Substitutions in a nanobody against a bacterial lysozyme

The target was a bacterial lysozyme: MSKNKVTSAGGRALITRFEGEKLKSYLCPANVWTIGVGHTGKDVKPGMVISQAESQALLAGDLARFEKAVTDLARKTTQNQFDAMVSLAFNIGENAFAGSTLLRKHNRGDYLGAAAEFTRWNKAGGKTLAGLTSRRTAEKLLYGRKDA

The starting nanobody, numbered sequentially along its chain, was: EVQLVESGGGLVQPGGSLRLSCAASGRTFGINFMAWYRQAPGKGRELVAGILDDGRTVYADSVKGRFTISRDNAKNTLYLQMNSLRPEDTAVYYCAAILNFNGRARRGLAEFFDYWGQGTLVTVSS

A model of the two together, with the target as the first chain:
Amino acid sequence: MSKNKVTSAGGRALITRFEGEKLKSYLCPANVWTIGVGHTGKDVKPGMVISQAESQALLAGDLARFEKAVTDLARKTTQNQFDAMVSLAFNIGENAFAGSTLLRKHNRGDYLGAAAEFTRWNKAGGKTLAGLTSRRTAEKLLYGRKDA
Amino acid sequence: EVQLVESGGGLVQPGGSLRLSCAASGRTFGINFMAWYRQAPGKGRELVAGILDDGRTVYADSVKGRFTISRDNAKNTLYLQMNSLRPEDTAVYYCAAILNFNGRARRGLAEFFDYWGQGTLVTVSS
Repeated sequence: MSKNKVTSAGGRALITRFEGEKLKSYLCPANVWTIGVGHTGKDVKPGMVISQAESQALLAGDLARFEKAVTDLARKTTQNQFDAMVSLAFNIGENAFAGSTLLRKHNRGDYLGAAAEFTRWNKAGGKTLAGLTSRRTAEKLLYGRKDA
Repeated sequence: EVQLVESGGGLVQPGGSLRLSCAASGRTFGINFMAWYRQAPGKGRELVAGILDDGRTVYADSVKGRFTISRDNAKNTLYLQMNSLRPEDTAVYYCAAILNFNGRARRGLAEFFDYWGQGTLVTVSS
């Protein structure tokens, strides 16, 4: 039995790039105290400052449930496919990922078709967002990249 | 998909009370943050109150002590108890929800929430 994958450093870098990383706590648009890469745990307080290493440790912890979702739902993956699907699930949610045509195509071995599905996840509130389109494109390219 | 349906709006005199409800239906698993927003005529949409699945709440300063947000997870229903209502509370009130909330950076309010209801009107007038 192979070990369950975890998101590689490259995968975490992609997530960090598109989510942003803040080493001082801030209020998100919903007035919830936030720090690091979108971390909103009970441990986040006003005026809190963390190192980049601490920020990445919080991200690794926050990714665990999405890594489990991808492990449980997706058939055999390359590390690049795994990272891309974790990044997508982290952004769109476990439930939306579980019901996606992307996942179904991946599980049939249709990797080109699965890669193409990433770009369909580019809306919020019914509106296409350029930032989501850029993110989906980066995730699509990672998904299709050959390993060494 | 998720559908959010608000109810409980209406006309009330200053000092009165109303209780708003928002029923969530569809694929509601994974919703971990819900909120009430309001929009007065000619104004932008503003946060009124929010609640995380761990019970933490947030309130706008203008409603603290008068409004109470709560959630019944078994019924997938969000509530807003509004007491001591003022004419300035007159607005359309919207229910909003985020799947797998993590403080995600986005540009605008509508871009931050995954789902919105169609709204319920609250009018506070003599």

Every structure and every change in binding was predicted, and none was measured.

The first candidate, N32T, was predicted to be a weaker binder than the starting design. N32, in the nanobody's CDR1, had no steady contact with the target, yet with threonine there the nanobody could not be placed reliably. The contacts did not explain why.

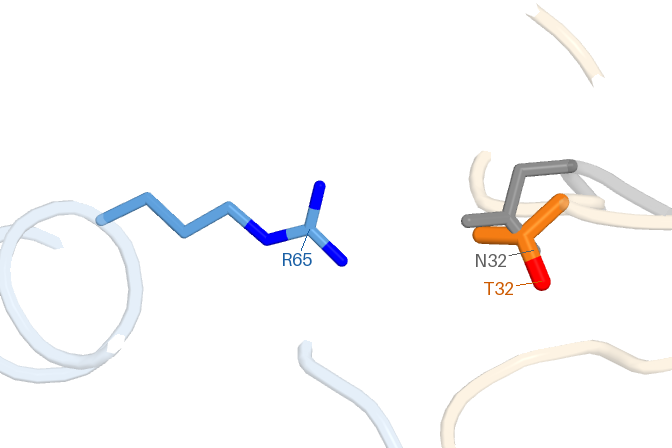
N32T overlaid on the earlier pose near target R65, with the old side chain gray, the new one orange and the target blue. The close-ups each come from a single predicted structure, whose polar contacts are dashed; the text follows the consensus of the predictions, so the two can differ.

With N32Y/D54E/A105N/F113M, predicted binding deteriorated versus the start. D54 in CDR2 had rested against target K42, while in CDR3, A105 had grazed target E19, and F113 target A30 and G125. No trustworthy pose emerged, so I could not trace the loss to any one substitution.

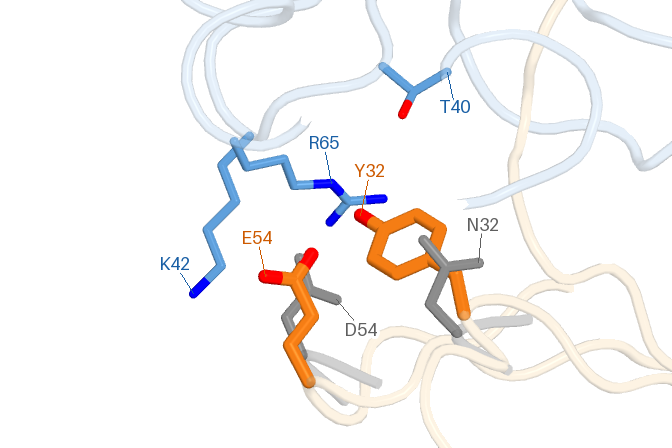
N32Y and D54E overlaid on the earlier pose, with target T40, K42 and R65.

The next candidate modeled was F101R/N102R/G103A/R104Y, in CDR3, and it appeared to impair binding. F101 had packed against target C28, V32 and T40, N102 had leaned on target F90, and R104 had hydrogen-bonded to the backbone of target N91. The new placement was uncertain, perhaps because so many neighboring contacts were disturbed together.

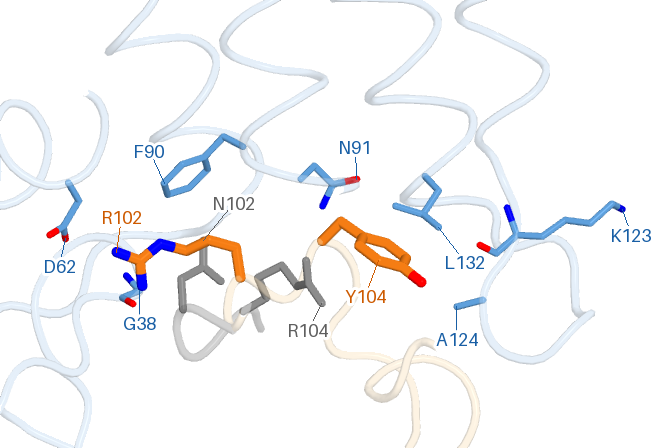
N102R and R104Y overlaid on the earlier pose, with target D62, F90, N91 and L132.

Then came F33Y in CDR1, predicted to bind far more tightly than the start. Phenylalanine had packed against target A30 and V32. Tyrosine kept that packing and added a hydrogen bond to the A30 backbone, while nanobody N100 gained contact with target I92. The likely lesson was that a ring already seated on a nonpolar patch could use a hydroxyl to reach the nearby main chain. This became the best design so far.

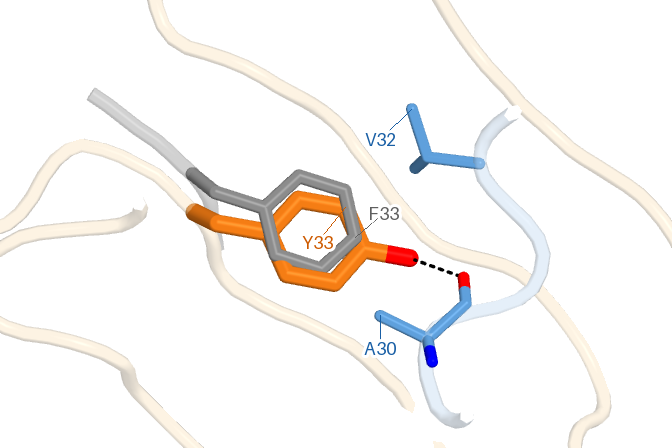
F33Y with target A30 and V32.

The F29S/N32D/R107Y/L109T variant of that design was a stronger binder in the prediction. In CDR1, F29 had packed against target N95, whereas S29 met it through a backbone hydrogen bond, and D32 formed a salt bridge with target R65. In CDR3, Y107 hydrogen-bonded to target N91 and packed against target A124 and L132, all of which arginine had only brushed. T109, like leucine, hardly reached target P29.

Elsewhere, the nanobody's G103 backbone gained a hydrogen bond to target R135, though framework Y37 lost one to target P29. The charge pair and the seated ring were plausible contributors, but neither was tested alone. All four substitutions were carried forward.

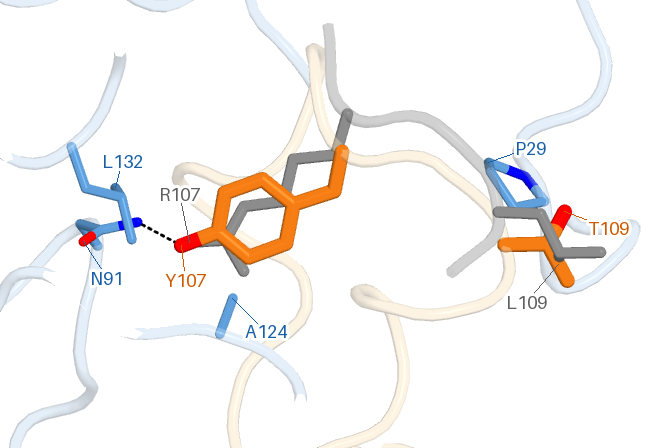
R107Y and L109T with target P29, N91, A124 and L132.

With N102Y/Y107R, predicted binding fell sharply versus the best design so far. N102 had nestled against target F66 and F90, but the larger tyrosine made only glancing contacts. Arginine at 107 gave up the bond to target N91 and the packing around it. Nanobody N100, G103 and A105 also lost hydrogen bonds, suggesting a disturbance that spread along CDR3.

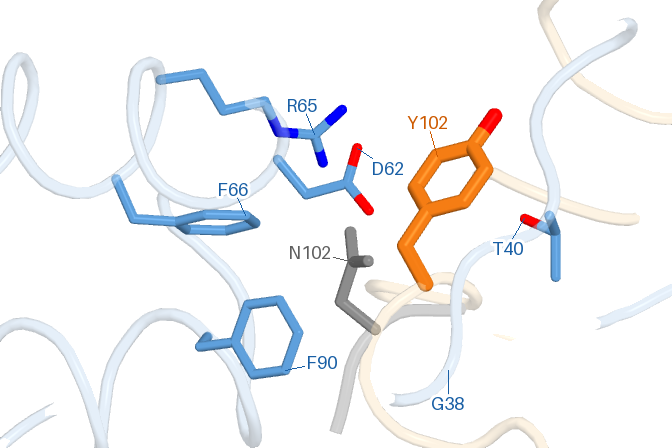
N102Y with target G38, T40, R65, F66 and F90.

The next case modeled was I98E/A105L, both in CDR3, and it appeared to impair binding severely. I98 had skimmed target A30, while glutamate found no steady partner. A105 had held target E19 through packing and a backbone hydrogen bond, but leucine lay against target P29 instead. Nanobody G103 and R106 lost their bonds to target R135 and R17. Leucine may have been too bulky beside E19, although the new charge could also have mattered.

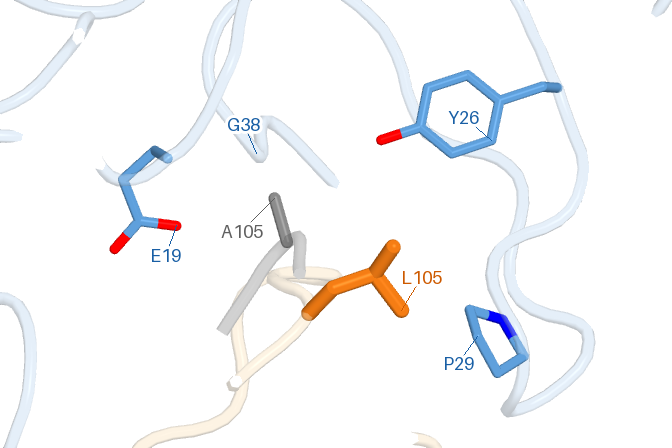
A105L with target E19, Y26, P29 and G38.

That brought us to G108P, expected to bind far more loosely than the best design so far. This CDR3 glycine had scarcely touched target P29, and proline made no lasting contact. Yet the pose shifted, breaking nanobody D32's salt bridge, N100's bond to target N91 and N102's packing against target F66. I inferred that the loop needed a backbone shape that glycine could readily adopt and rigid proline could not.

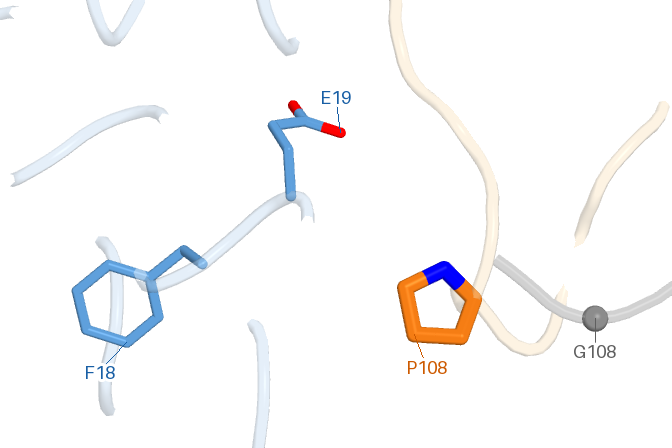
G108P with target F18 and E19, the old nanobody overlaid on the new pose.

The A105N/Y107R candidate was computed to be a weaker binder than the best design so far. N105 still packed against target E19 and hydrogen-bonded to its backbone, but R107 again lost tyrosine's hold on target N91, A124 and L132. Nanobody N100 and G103 lost hydrogen bonds too, although Y37 regained its bond. The contacts pointed toward position 107 without isolating it.

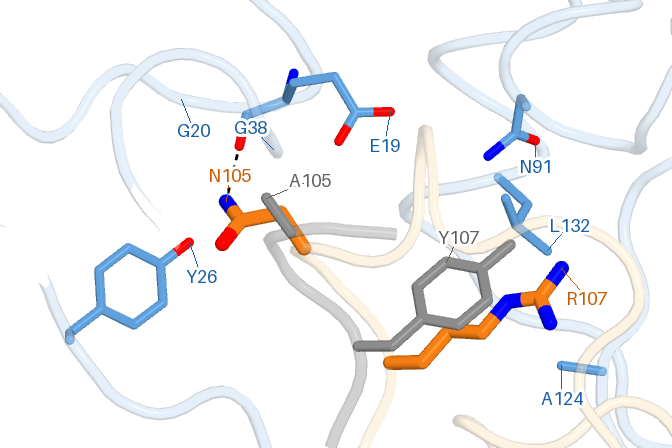
A105N and Y107R with target E19, N91, A124 and L132.

With S29M/T109W, predicted binding improved over the best design so far. M29 kept the hydrogen bond to target N95, which came from its backbone and so did not require serine. W109 packed against target P29, which threonine had only grazed, while nanobody R106 lost its packing with target F18. Aromatic faces often stack well on proline, so tryptophan offered a plausible explanation, though methionine may have contributed. Both substitutions were kept.

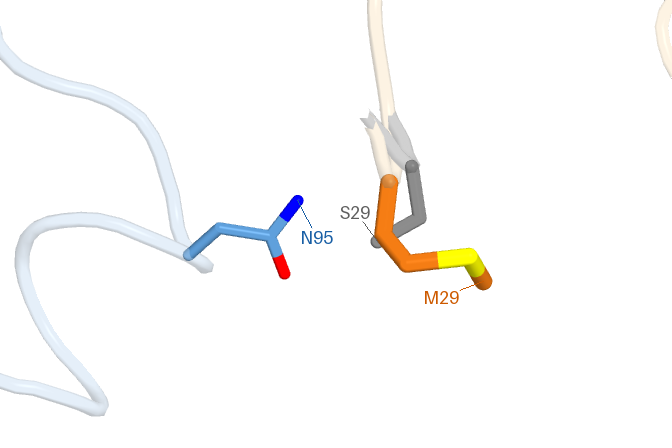
S29M with target N95.

Modeled next was N102R alone, and it appeared to weaken binding relative to that new best design. Arginine retained asparagine's packing against target F66 and F90, and added a salt bridge with target D62 and hydrogen bonds to target T40 and the G38 backbone. Those richer contacts did not explain the result. Possibly they failed to repay the cost of immobilizing a long, charged side chain and stripping away its water.

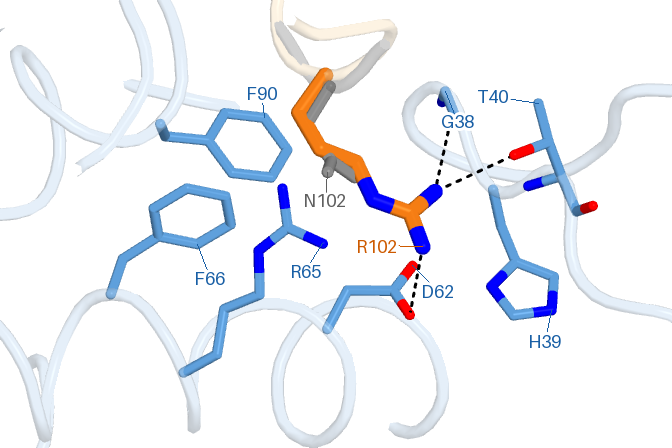
N102R with target G38, T40, D62, F66 and F90.

Then there was G108A, predicted to be a much looser binder than the best design so far. Alanine brushed target L129 where glycine had brushed target P29. Despite new contacts from nanobody M29 and R106, D32 lost its salt bridge and N102 came away from target F66 and F90. Since a mere methyl group was costly, as proline had been, position 108 seemed to need glycine's small size or backbone freedom.

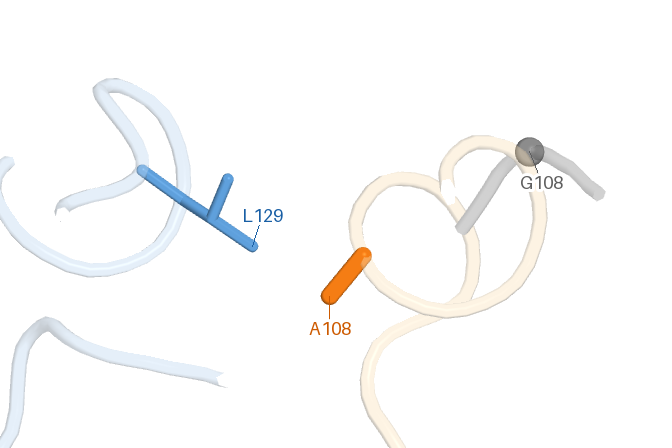
G108A with target L129, the old nanobody overlaid on the new pose.

The R56Y/R104Q/F112M/F113Q candidate was predicted to be a far weaker binder than the best design so far. R56 in CDR2 had hydrogen-bonded to the backbone of target T40 and G41, and R104's backbone to target E19. F112 had covered target C28, P29 and A30, with F113 also on A30. No dependable pose was found. Removing both rings from that nonpolar patch may have hurt, but the effects could not be separated.

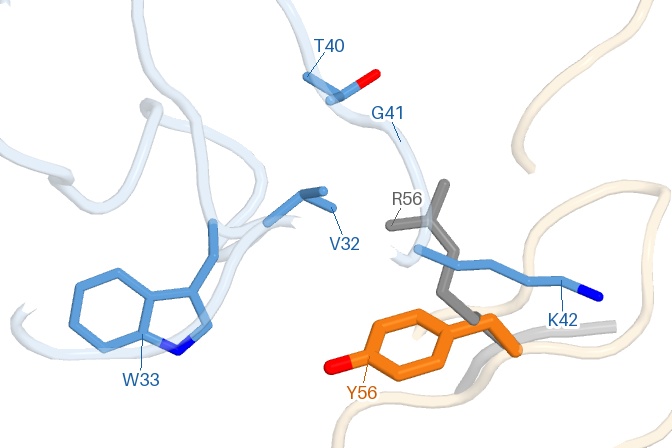
R56Y overlaid on the earlier pose, with target T40, G41 and K42.

With R106L/E111I, computed binding deteriorated greatly versus the best design so far. In CDR3, R106 had bonded to the backbone of target R17 and lain against target E19, while E111 had rested on target A124 and L129. The nanobody now adopted a different pose, with L106 on target V32 and T40 and I111 on target A30. These new contacts therefore reflected a rearranged interface, apparently a poorer one.

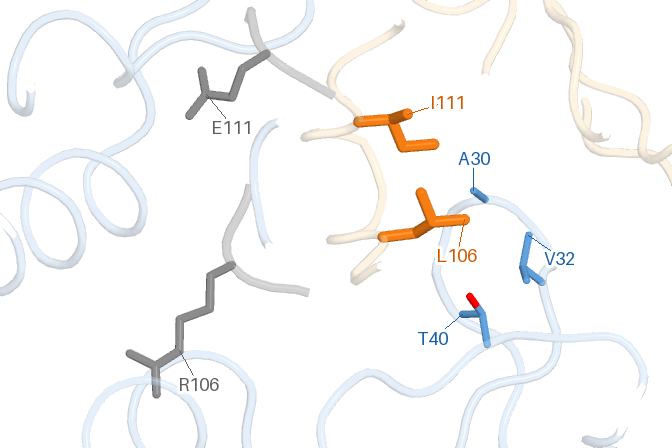
R106L and E111I with target A30, V32 and T40, the old nanobody overlaid on the new pose.

When D32S/Y33R/N100G/Y107T was modeled, it appeared to impair binding heavily. It removed the charge paired with target R65, the ring on target A30 and V32, the asparagine against target F66, I92 and G93, and the ring on target A124 and L132. The nanobody could not be positioned with confidence, probably because several anchors went at once.

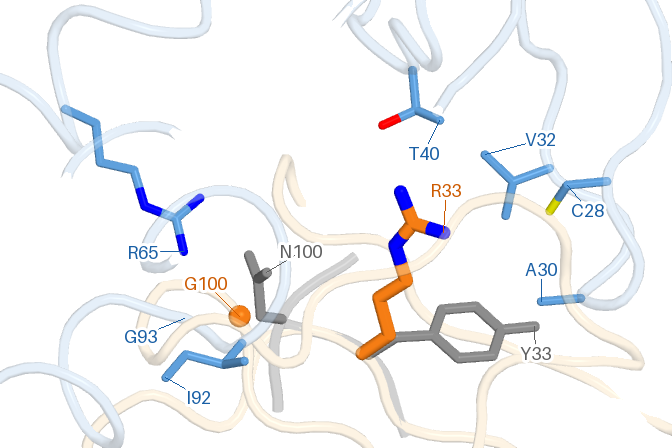
N100G and Y33R overlaid on the earlier pose, with target A30, V32, I92 and G93.

The best design overall was thus the starting nanobody with F29M/N32D/F33Y/R107Y/L109W. It was predicted to bind far better than the start, with a confidently modeled interface, and its sequence was: EVQLVESGGGLVQPGGSLRLSCAASGRTMGIDYMAWYRQAPGKGRELVAGILDDGRTVYADSVKGRFTISRDNAKNTLYLQMNSLRPEDTAVYYCAAILNFNGRARYGWAEFFDYWGQGTLVTVSS

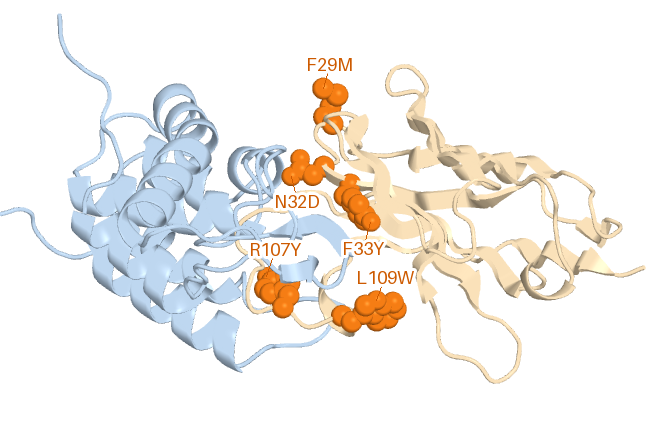
The whole final complex, with the target pale blue, the nanobody pale orange and side chains that differ from the start as orange spheres.

So what did this lysozyme want from a binder? The predictions favored aromatic side chains around target C28, P29, A30 and V32, supplied by nanobody Y33, F101, W109, F112 and F113. The clearest evidence was for tyrosine at 33, which combined packing with a hydrogen bond. They also favored designs with aspartate at 32 opposite target R65 and tyrosine at 107 against target N91, A124 and L132, though those arrived alongside other substitutions. Compact asparagines at 100 and 102 sat by target F66 and F90, arginine at 56 held the target's backbone, and the CDR3 main chain bonded to target E19, N91 and R135.

The predictions argued against larger side chains at nanobody position 102 and against replacing G108. Less directly, they favored keeping alanine at 105 and the charged residues at 106 and 111. Above all, they favored keeping CDR3 seated, since extra contacts did not guarantee better predicted binding, and a glycine that hardly met the target still mattered greatly.